# Designing a minibinder for ubiquitin-conjugating enzyme E2 G2

This site on ubiquitin-conjugating enzyme E2 G2 combines exposed hydrophobic side chains with acidic residues and open backbone groups. A binder must cover the greasy surface while accommodating polar neighbors that would otherwise interact with water. All structures and binding effects here are model predictions, and experiments might show something different.

Target sequence: MAEYKQLTLNPPEGIVAGPMNEENFFEWEALIMGPEDTCFEFGVFPAILSFPLDYPLSPPKMRFTCEMFHPNIYPDGRVCISILHAPGDDPMGYESSAERWSPVQSVEKILLSVVSMLAEPNDESGANVDASKMWRDDREQFYRIAKQTVQKSLGL

Starting 66-residue binder: MTKAEKVHLKVQEIVQDAARREHDGEEAEINYIIEQMEIAVEQLEMHEERTFLRMYIRQFRRYVAR

A model of the two together, with the target as the first chain:
């Protein structure tokens, strides 16, 4: 509840997020604009955040509901970044310096981390093997495919 | 249907309508899309739906202005 009010009053640039309805604050919708001067610029990317019953002890899960091509996003849209995992839950072997989930994190911090992930792709998690390989080995093709998903996000 | 899905379907409808018309170049087509979305914003009942559609308007405006 308090986080929803904060996001509504002081939204981060390019992000809108909130509960799907007034009766269930454990499911949120988000729209994330692609960061300027990146291969995702101009995109509008919807996502769902699903909160566990023990939130904020455990992090929410986040899934894009549109087509995404990114090393840290599974082909089915699930987001795989370090802030969404507690220190004892390290399925991808994140670096020790990577910020992990803790109860003092926030939805805003998660969303800003996702924007940062879009702006600066990396092969840290390897959630999408094809995207990770292409990011390393054929950056131009990576950009072409990513820009195609931007067009699809706009209904083009 | 989620608010994002409803708004995206509306954007697709407008984009597809624009694609069936003749325009004097890409800029004119995109400006037509923006105009139709601005009209549609006023027809949406929920504030959150209007906010979602305005994000698409912002991105289309940025695209045409680059």
């Amino acid at each position: 509840m308090a986080e929803y009010k904060q996001l509504t009053l002081n939204p981060p640039e390019g992000i809108v997020a909130g509960p799907m309805n007034e009766e269930n604050f454990f499911e949120w919708e988000a729209l994330i604009m692609g960061p300027e001067d990146t291969c995702f610029e101009f995109g509008v990317f919807p996502a769902i955040l699903s909160f566990p019953l023990d939130y904020p002890l455990s992090p929410p899960k986040m899934r894009f509901t549109c087509e995404m091509f990114h090393p840290n996003i599974y082909p089915d849209g699930r987001v795989c970044i370090s802030i969404l995992h507690a220190p004892g839950d390290d399925p991808m072997g994140y670096e020790s310096s990577a910020e992990r989930w803790s109860p003092v994190q926030s939805v805003e911090k998660i969303l800003l981390s996702v924007v940062s992930m879009l702006a600066e792709p990396n092969d840290e998690s390897g959630a999408n093997v094809d995207a990770s390989k292409m990011w390393r080995d054929d950056r131009e093709q990576f950009y072409r495919i990513a820009k195609q998903t931007v067009q699809k996000s706009l209904g083009l | 249907m989620t608010k994002a899905e409803k708004v995206h379907l509306k954007v697709q409808e407008i984009v597809q309508d624009a694609a069936r018309r003749e325009h004097d170049g890409e800029e004119a087509e995109i400006n037509y899309i923006i105009e139709q979305m601005e009209i549609a914003v006023e027809q949406l009942e929920m504030h959150e739906e209007r906010t979602f559609l305005r994000m698409y308007i912002r991105q289309f405006r940025r695209y045409v202005a680059r």

Substitutions always refer to the binder. Each variant is made from the baseline, the best design so far, and compared with it.

## 1. T2D/K3A

Problem: Binder loop residue T2 grazes target M20 and E29. In helix 1, K3 forms a salt bridge with target E29 and hydrogen-bonds to M20's backbone. What does T2D/K3A do?

Solution: It is expected to reduce affinity sharply. No reliable binding pose emerges. Adding an acid while removing a positive charge may create repulsion near target E29.

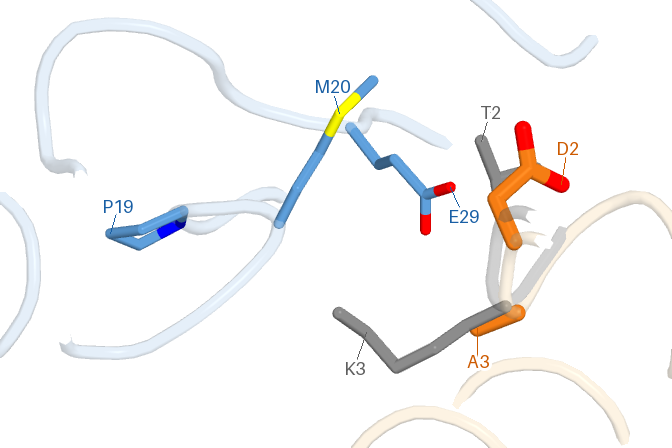
T2D/K3A near target M20 and E29, with old side chains gray, new ones orange and target residues blue. Only one of the repeated predictions is pictured each time, with dashes for its possible hydrogen bonds; the discussion ignores those that don't recur across predictions.

## 2. H8E/Q59M

Problem: Binder H8, in helix 1, touches target S153. Q59, in helix 3, contacts target M33, F42 and V44 and hydrogen-bonds to the F42 and G43 backbone. How does H8E/Q59M fare?

Solution: Reduced affinity is expected. E8 only skims target P46, while M59 adds target L154 but loses the hydrogen bonds. Either substitution could be responsible.

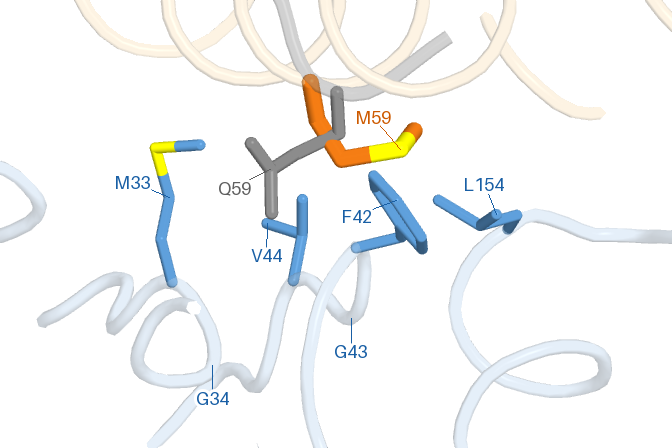
Q59M beside target M33, F42, V44 and L154.

## 3. F52I

Problem: Binder F52, in helix 3, covers target strand residues V16, E29 and L31. What follows from F52I?

Solution: The substitution is expected to reduce affinity. I52 reaches only target L31, and binder K3 loses its salt bridge. The smaller, branched side chain probably cannot span the surface as the ring does.

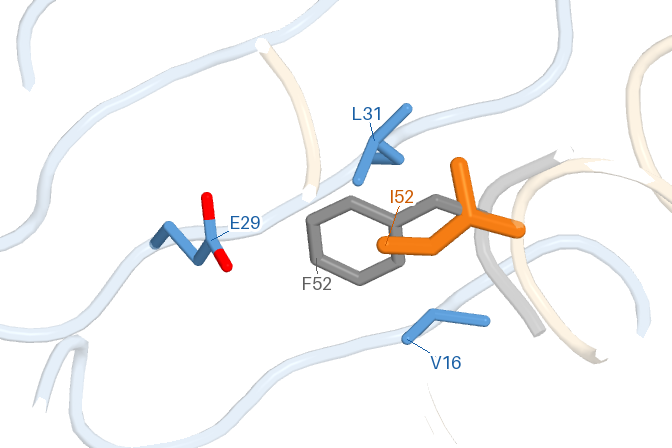
F52I with target V16, E29 and L31.

## 4. F60L/V64L

Problem: In binder helix 3, F60 rests against target L154, while V64 makes no lasting contact. What is the effect of F60L/V64L?

Solution: Affinity is expected to fall. L60 scarcely reaches target L154, L64 stays unengaged, and binder R62 loses its salt bridge to target E13. Looser packing may contribute, though neither substitution is isolated.

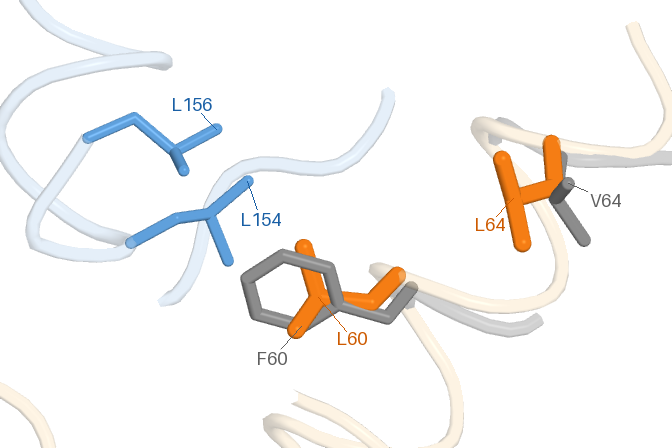
F60L/V64L with target L154 and L156.

## 5. Q59M/F60W

Problem: Binder Q59 hydrogen-bonds to the target backbone, and F60 meets target L154. How does Q59M/F60W compare?

Solution: Expected affinity is about the same. M59 loses those bonds but reaches target L154, while W60 contacts target L154 and L156 and hydrogen-bonds to L154's backbone. Gains may offset losses, and the baseline stays.

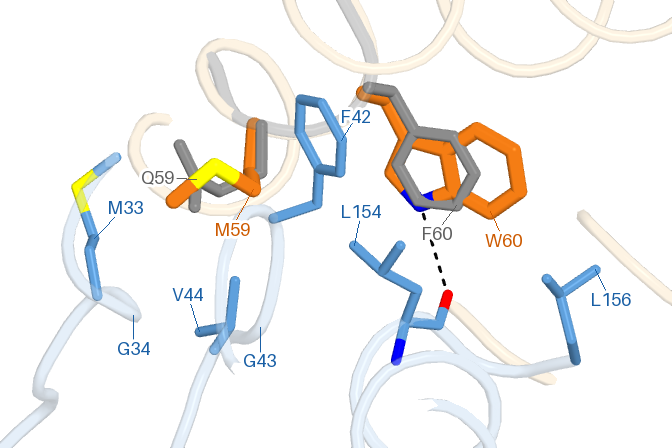
Q59M/F60W near target F42, V44, L154 and L156.

## 6. V15I

Problem: Binder V15, in helix 1, lies against G155 and L156 at the target's C-terminus. What does V15I's extra carbon do?

Solution: A large reduction in affinity is expected. I15 keeps the same partners, but binder H8 loses target S153. Extra bulk may displace the helix, although the contacts hardly explain so large an effect.

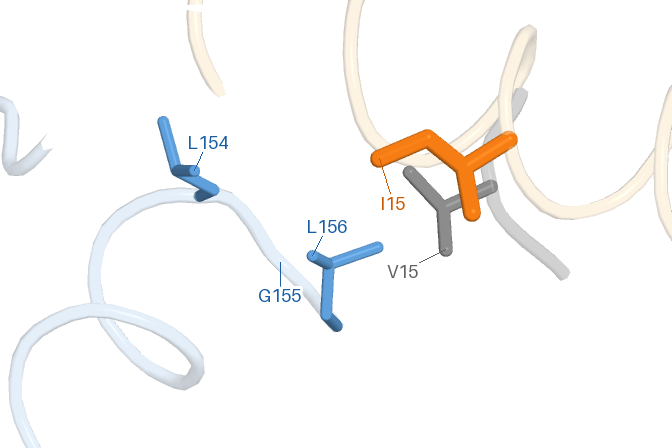
V15I beside target L154, G155 and L156.

## 7. Q59E

Problem: Binder Q59 offers its amide to the backbone of target F42 and G43. What happens with the similarly shaped Q59E?

Solution: It is expected to reduce affinity greatly. Packing persists, but those hydrogen bonds vanish, and binder R62 trades target E13 and E36 for E41. Glutamate cannot donate hydrogen bonds, and its charge probably suits this acid-rimmed patch poorly.

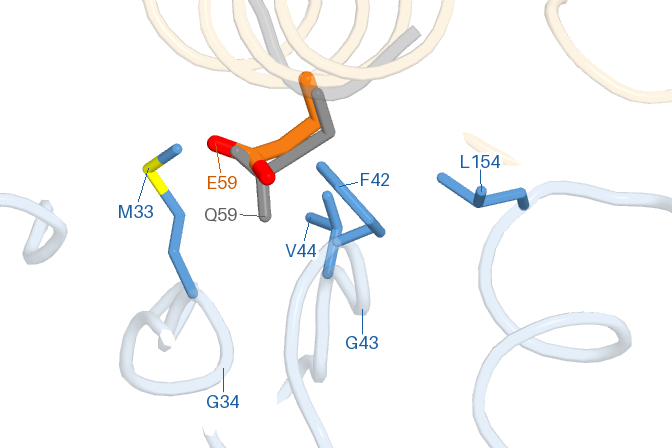
Q59E with target M33, F42, G43 and V44.

## 8. A4S

Problem: Binder A4, in helix 1, hydrogen-bonds through its backbone to target E29. What does A4S change?

Solution: Affinity is expected to hold roughly steady, so the baseline stays. S4 adds a side-chain hydrogen bond to target E29, while binder K3 loses packing there. The new bond may merely repay the cost of shedding water.

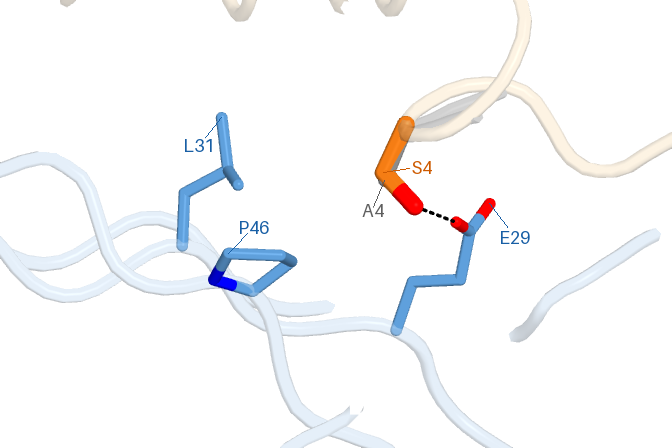
A4S near target E29, L31 and P46.

## 9. V15I/E48D

Problem: Binder V15 contacts target G155 and L156, and E48, in helix 3, brushes target Y4. How does V15I/E48D fare?

Solution: Expected affinity drops steeply. Both positions keep their partners, and binder H8 again loses target S153. V15I is the likely cause, given its similar effect alone.

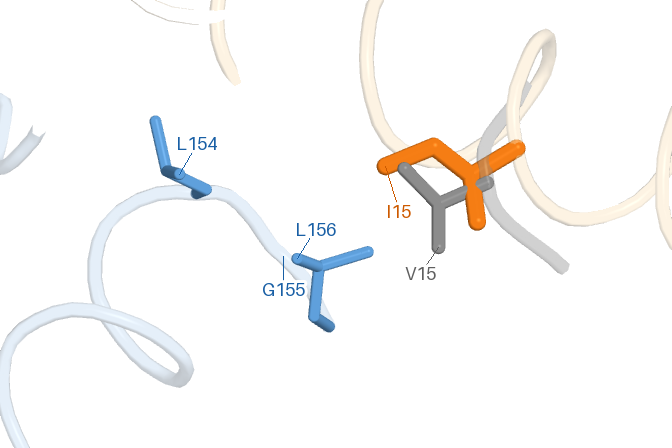
V15I against target L154, G155 and L156.

## 10. K3V/R66S

Problem: Binder K3 engages target M20 and E29, while terminal R66 touches target F42. What results from K3V/R66S?

Solution: Little change in affinity is expected, and the baseline stands. V3 keeps only its backbone hydrogen bond to target E29, and S66 still meets target F42. The lysine appears dispensable, which casts suspicion on T2D in variant 1.

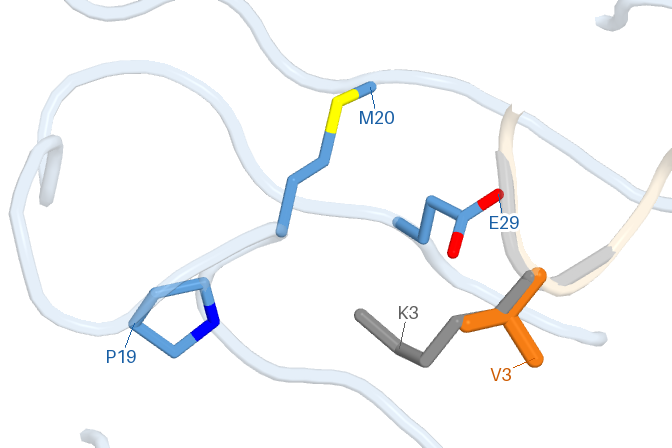
K3V near target P19, M20 and E29.

## 11. F52I/Q59I

Problem: Binder F52 spans target V16, E29 and L31, and Q59 bonds to the target backbone at F42 and G43. What does F52I/Q59I do?

Solution: The pair is expected to reduce affinity severely. I52 retains only target L31, and I59 gains target L154 but forfeits the hydrogen bonds. Since F52I alone costs less, Q59I probably adds to the damage.

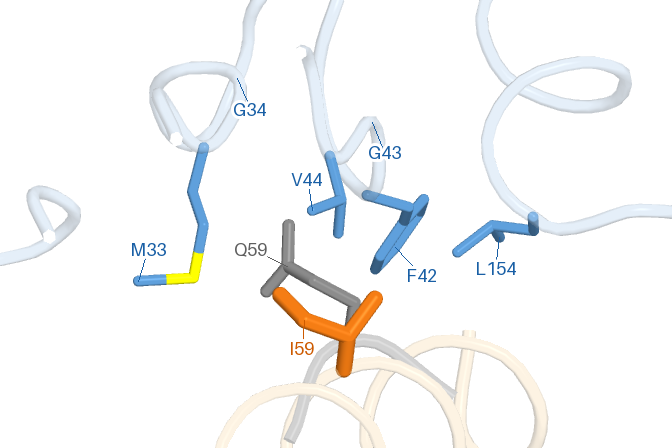
Q59I beside target M33, F42, V44 and L154.

## 12. V15L

Problem: Binder V15 sits against target G155 and L156. What about V15L, which branches farther from the backbone?

Solution: Much lower affinity is expected, and the binder cannot be placed reliably. Together with V15I, this suggests that the pose leaves little room beyond valine.

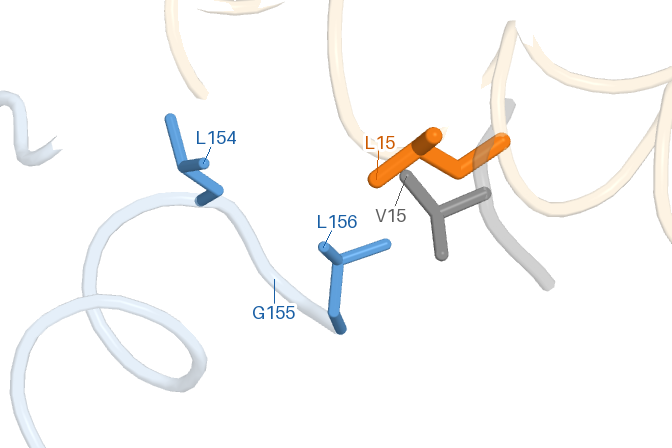
V15L with target L154, G155 and L156.

## 13. R58K/R62Y

Problem: In binder helix 3, R58 pairs with target E13 and touches M33. R62 pairs with target E13 and E36 and touches F42. How does R58K/R62Y compare?

Solution: It is expected to reduce affinity. K58 preserves its contacts, whereas Y62 keeps only target F42. The lost salt bridges are the likelier explanation.

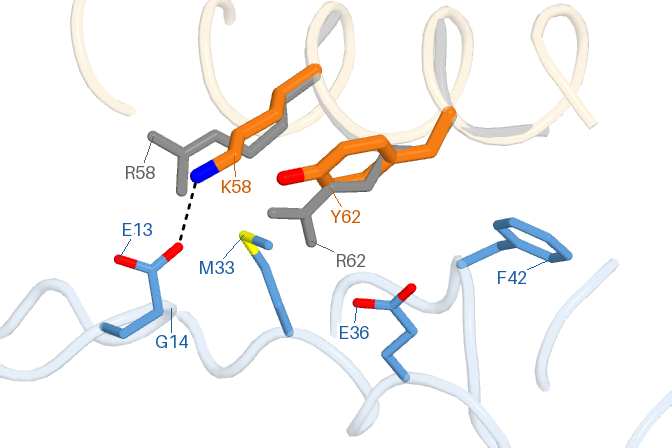
R58K/R62Y near target E13, M33, E36 and F42.

## 14. K10E/Q59R

Problem: Binder K10, in helix 1, has no consistent target partner, while Q59 sits on target M33, F42 and V44. What follows from K10E/Q59R?

Solution: This variant is expected to enhance affinity and becomes the baseline. The pose shifts: R59 contacts target M33 and E36 and hydrogen-bonds to G34's backbone, while binder K3 turns to target Y4. Arginine plausibly suits the acidic rim, though K10E may contribute.

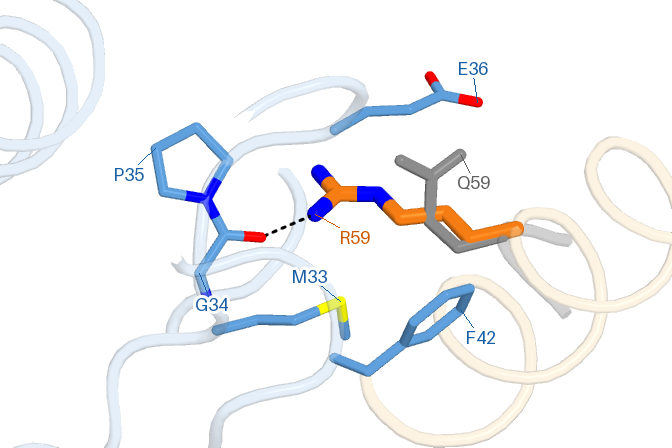
Q59R near target M33, G34 and E36, with the old binder overlaid on the new pose.

## 15. T2V/Y56F

Problem: Binder T2 now touches target M20 and hydrogen-bonds to E29. Y56, in helix 3, covers target M33, F42 and V44 and bonds to F42's backbone. What does T2V/Y56F do?

Solution: Removing both hydroxyls is expected to reduce affinity sharply. V2 only grazes target P19 and E29, while F56 keeps its packing and adds target L154. Both side chains lose their hydrogen bonds, and either loss could matter.

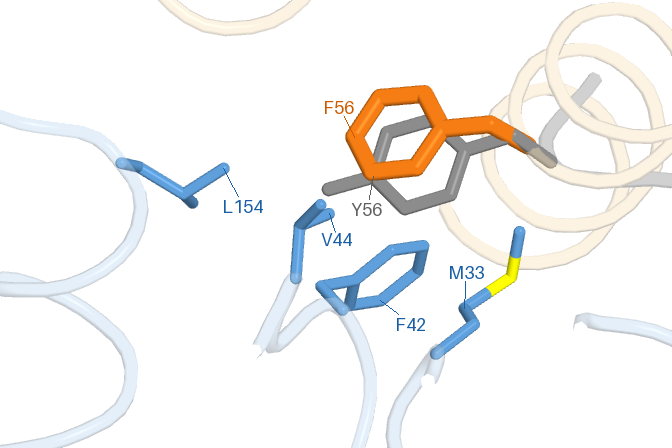
Y56F with target M33, F42, V44 and L154.

## 16. F60W

Problem: In the current pose, binder F60 leans on target F42. How does F60W fare?

Solution: Enhanced affinity is expected, and W60 joins the baseline. It still contacts target F42, while binder E48 gains target V16. The larger ring may improve the fit, but the contacts offer no clear explanation.

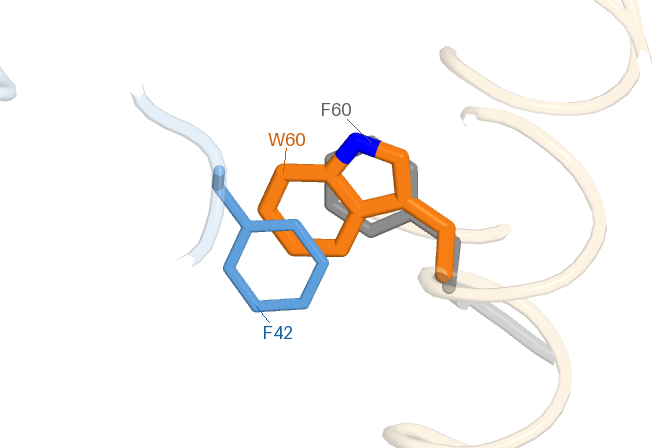
F60W beside target F42.

## 17. A4M/W60L

Problem: Binder A4 now touches target E29, A30 and L31, and W60 meets target F42. What is the effect of A4M/W60L?

Solution: The pair is expected to enhance affinity and is carried forward. M4 stretches across target V16, A17, E29 and L31, L60 retains target F42, and binder H47 gains target T8. Methionine's wider hydrophobic reach is a plausible cause, though its effect is not isolated.

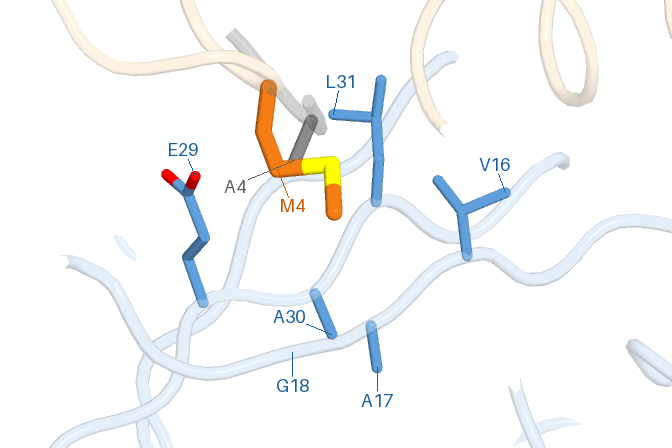
A4M over target V16, A17, E29 and L31.

## What the target wants from a binder

The best design is variant 17, carrying A4M/K10E/Q59R/F60L. Together, these substitutions are expected to enhance affinity greatly over the start.

Final sequence: MTKMEKVHLEVQEIVQDAARREHDGEEAEINYIIEQMEIAVEQLEMHEERTFLRMYIRRLRRYVAR

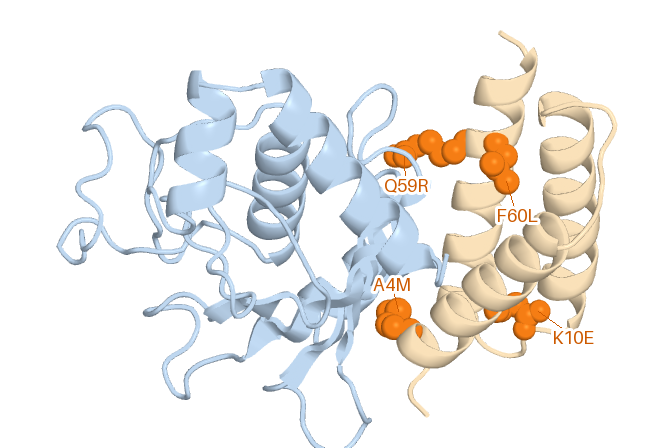
The final complex, with the target pale blue, the binder pale orange and side chains that differ from the start as orange spheres.

The predictions favor broad hydrophobic coverage of target V16, L31, M33, F42 and V44, supplied by flexible M4 and aromatic F52 and Y56 on the binder. Position 60 depends on context: tryptophan beats phenylalanine in the shifted pose, yet the best design pairs leucine with M4.

Around this patch, they favor positive charges and hydrogen-bond donors. Binder R59, R62 and R66 face the acidic rim of target E13, E36 and D37, although R66 appears replaceable in the starting pose. The hydroxyls of binder T2 and Y56 bond to target E29 and the F42 backbone, respectively.

The predictions argue against enlarging V15, replacing F52 with isoleucine or placing an acid at binder position 59. Paired substitutions also caution against an acid at position 2, removing R62's charge or stripping the T2 and Y56 hydroxyls together.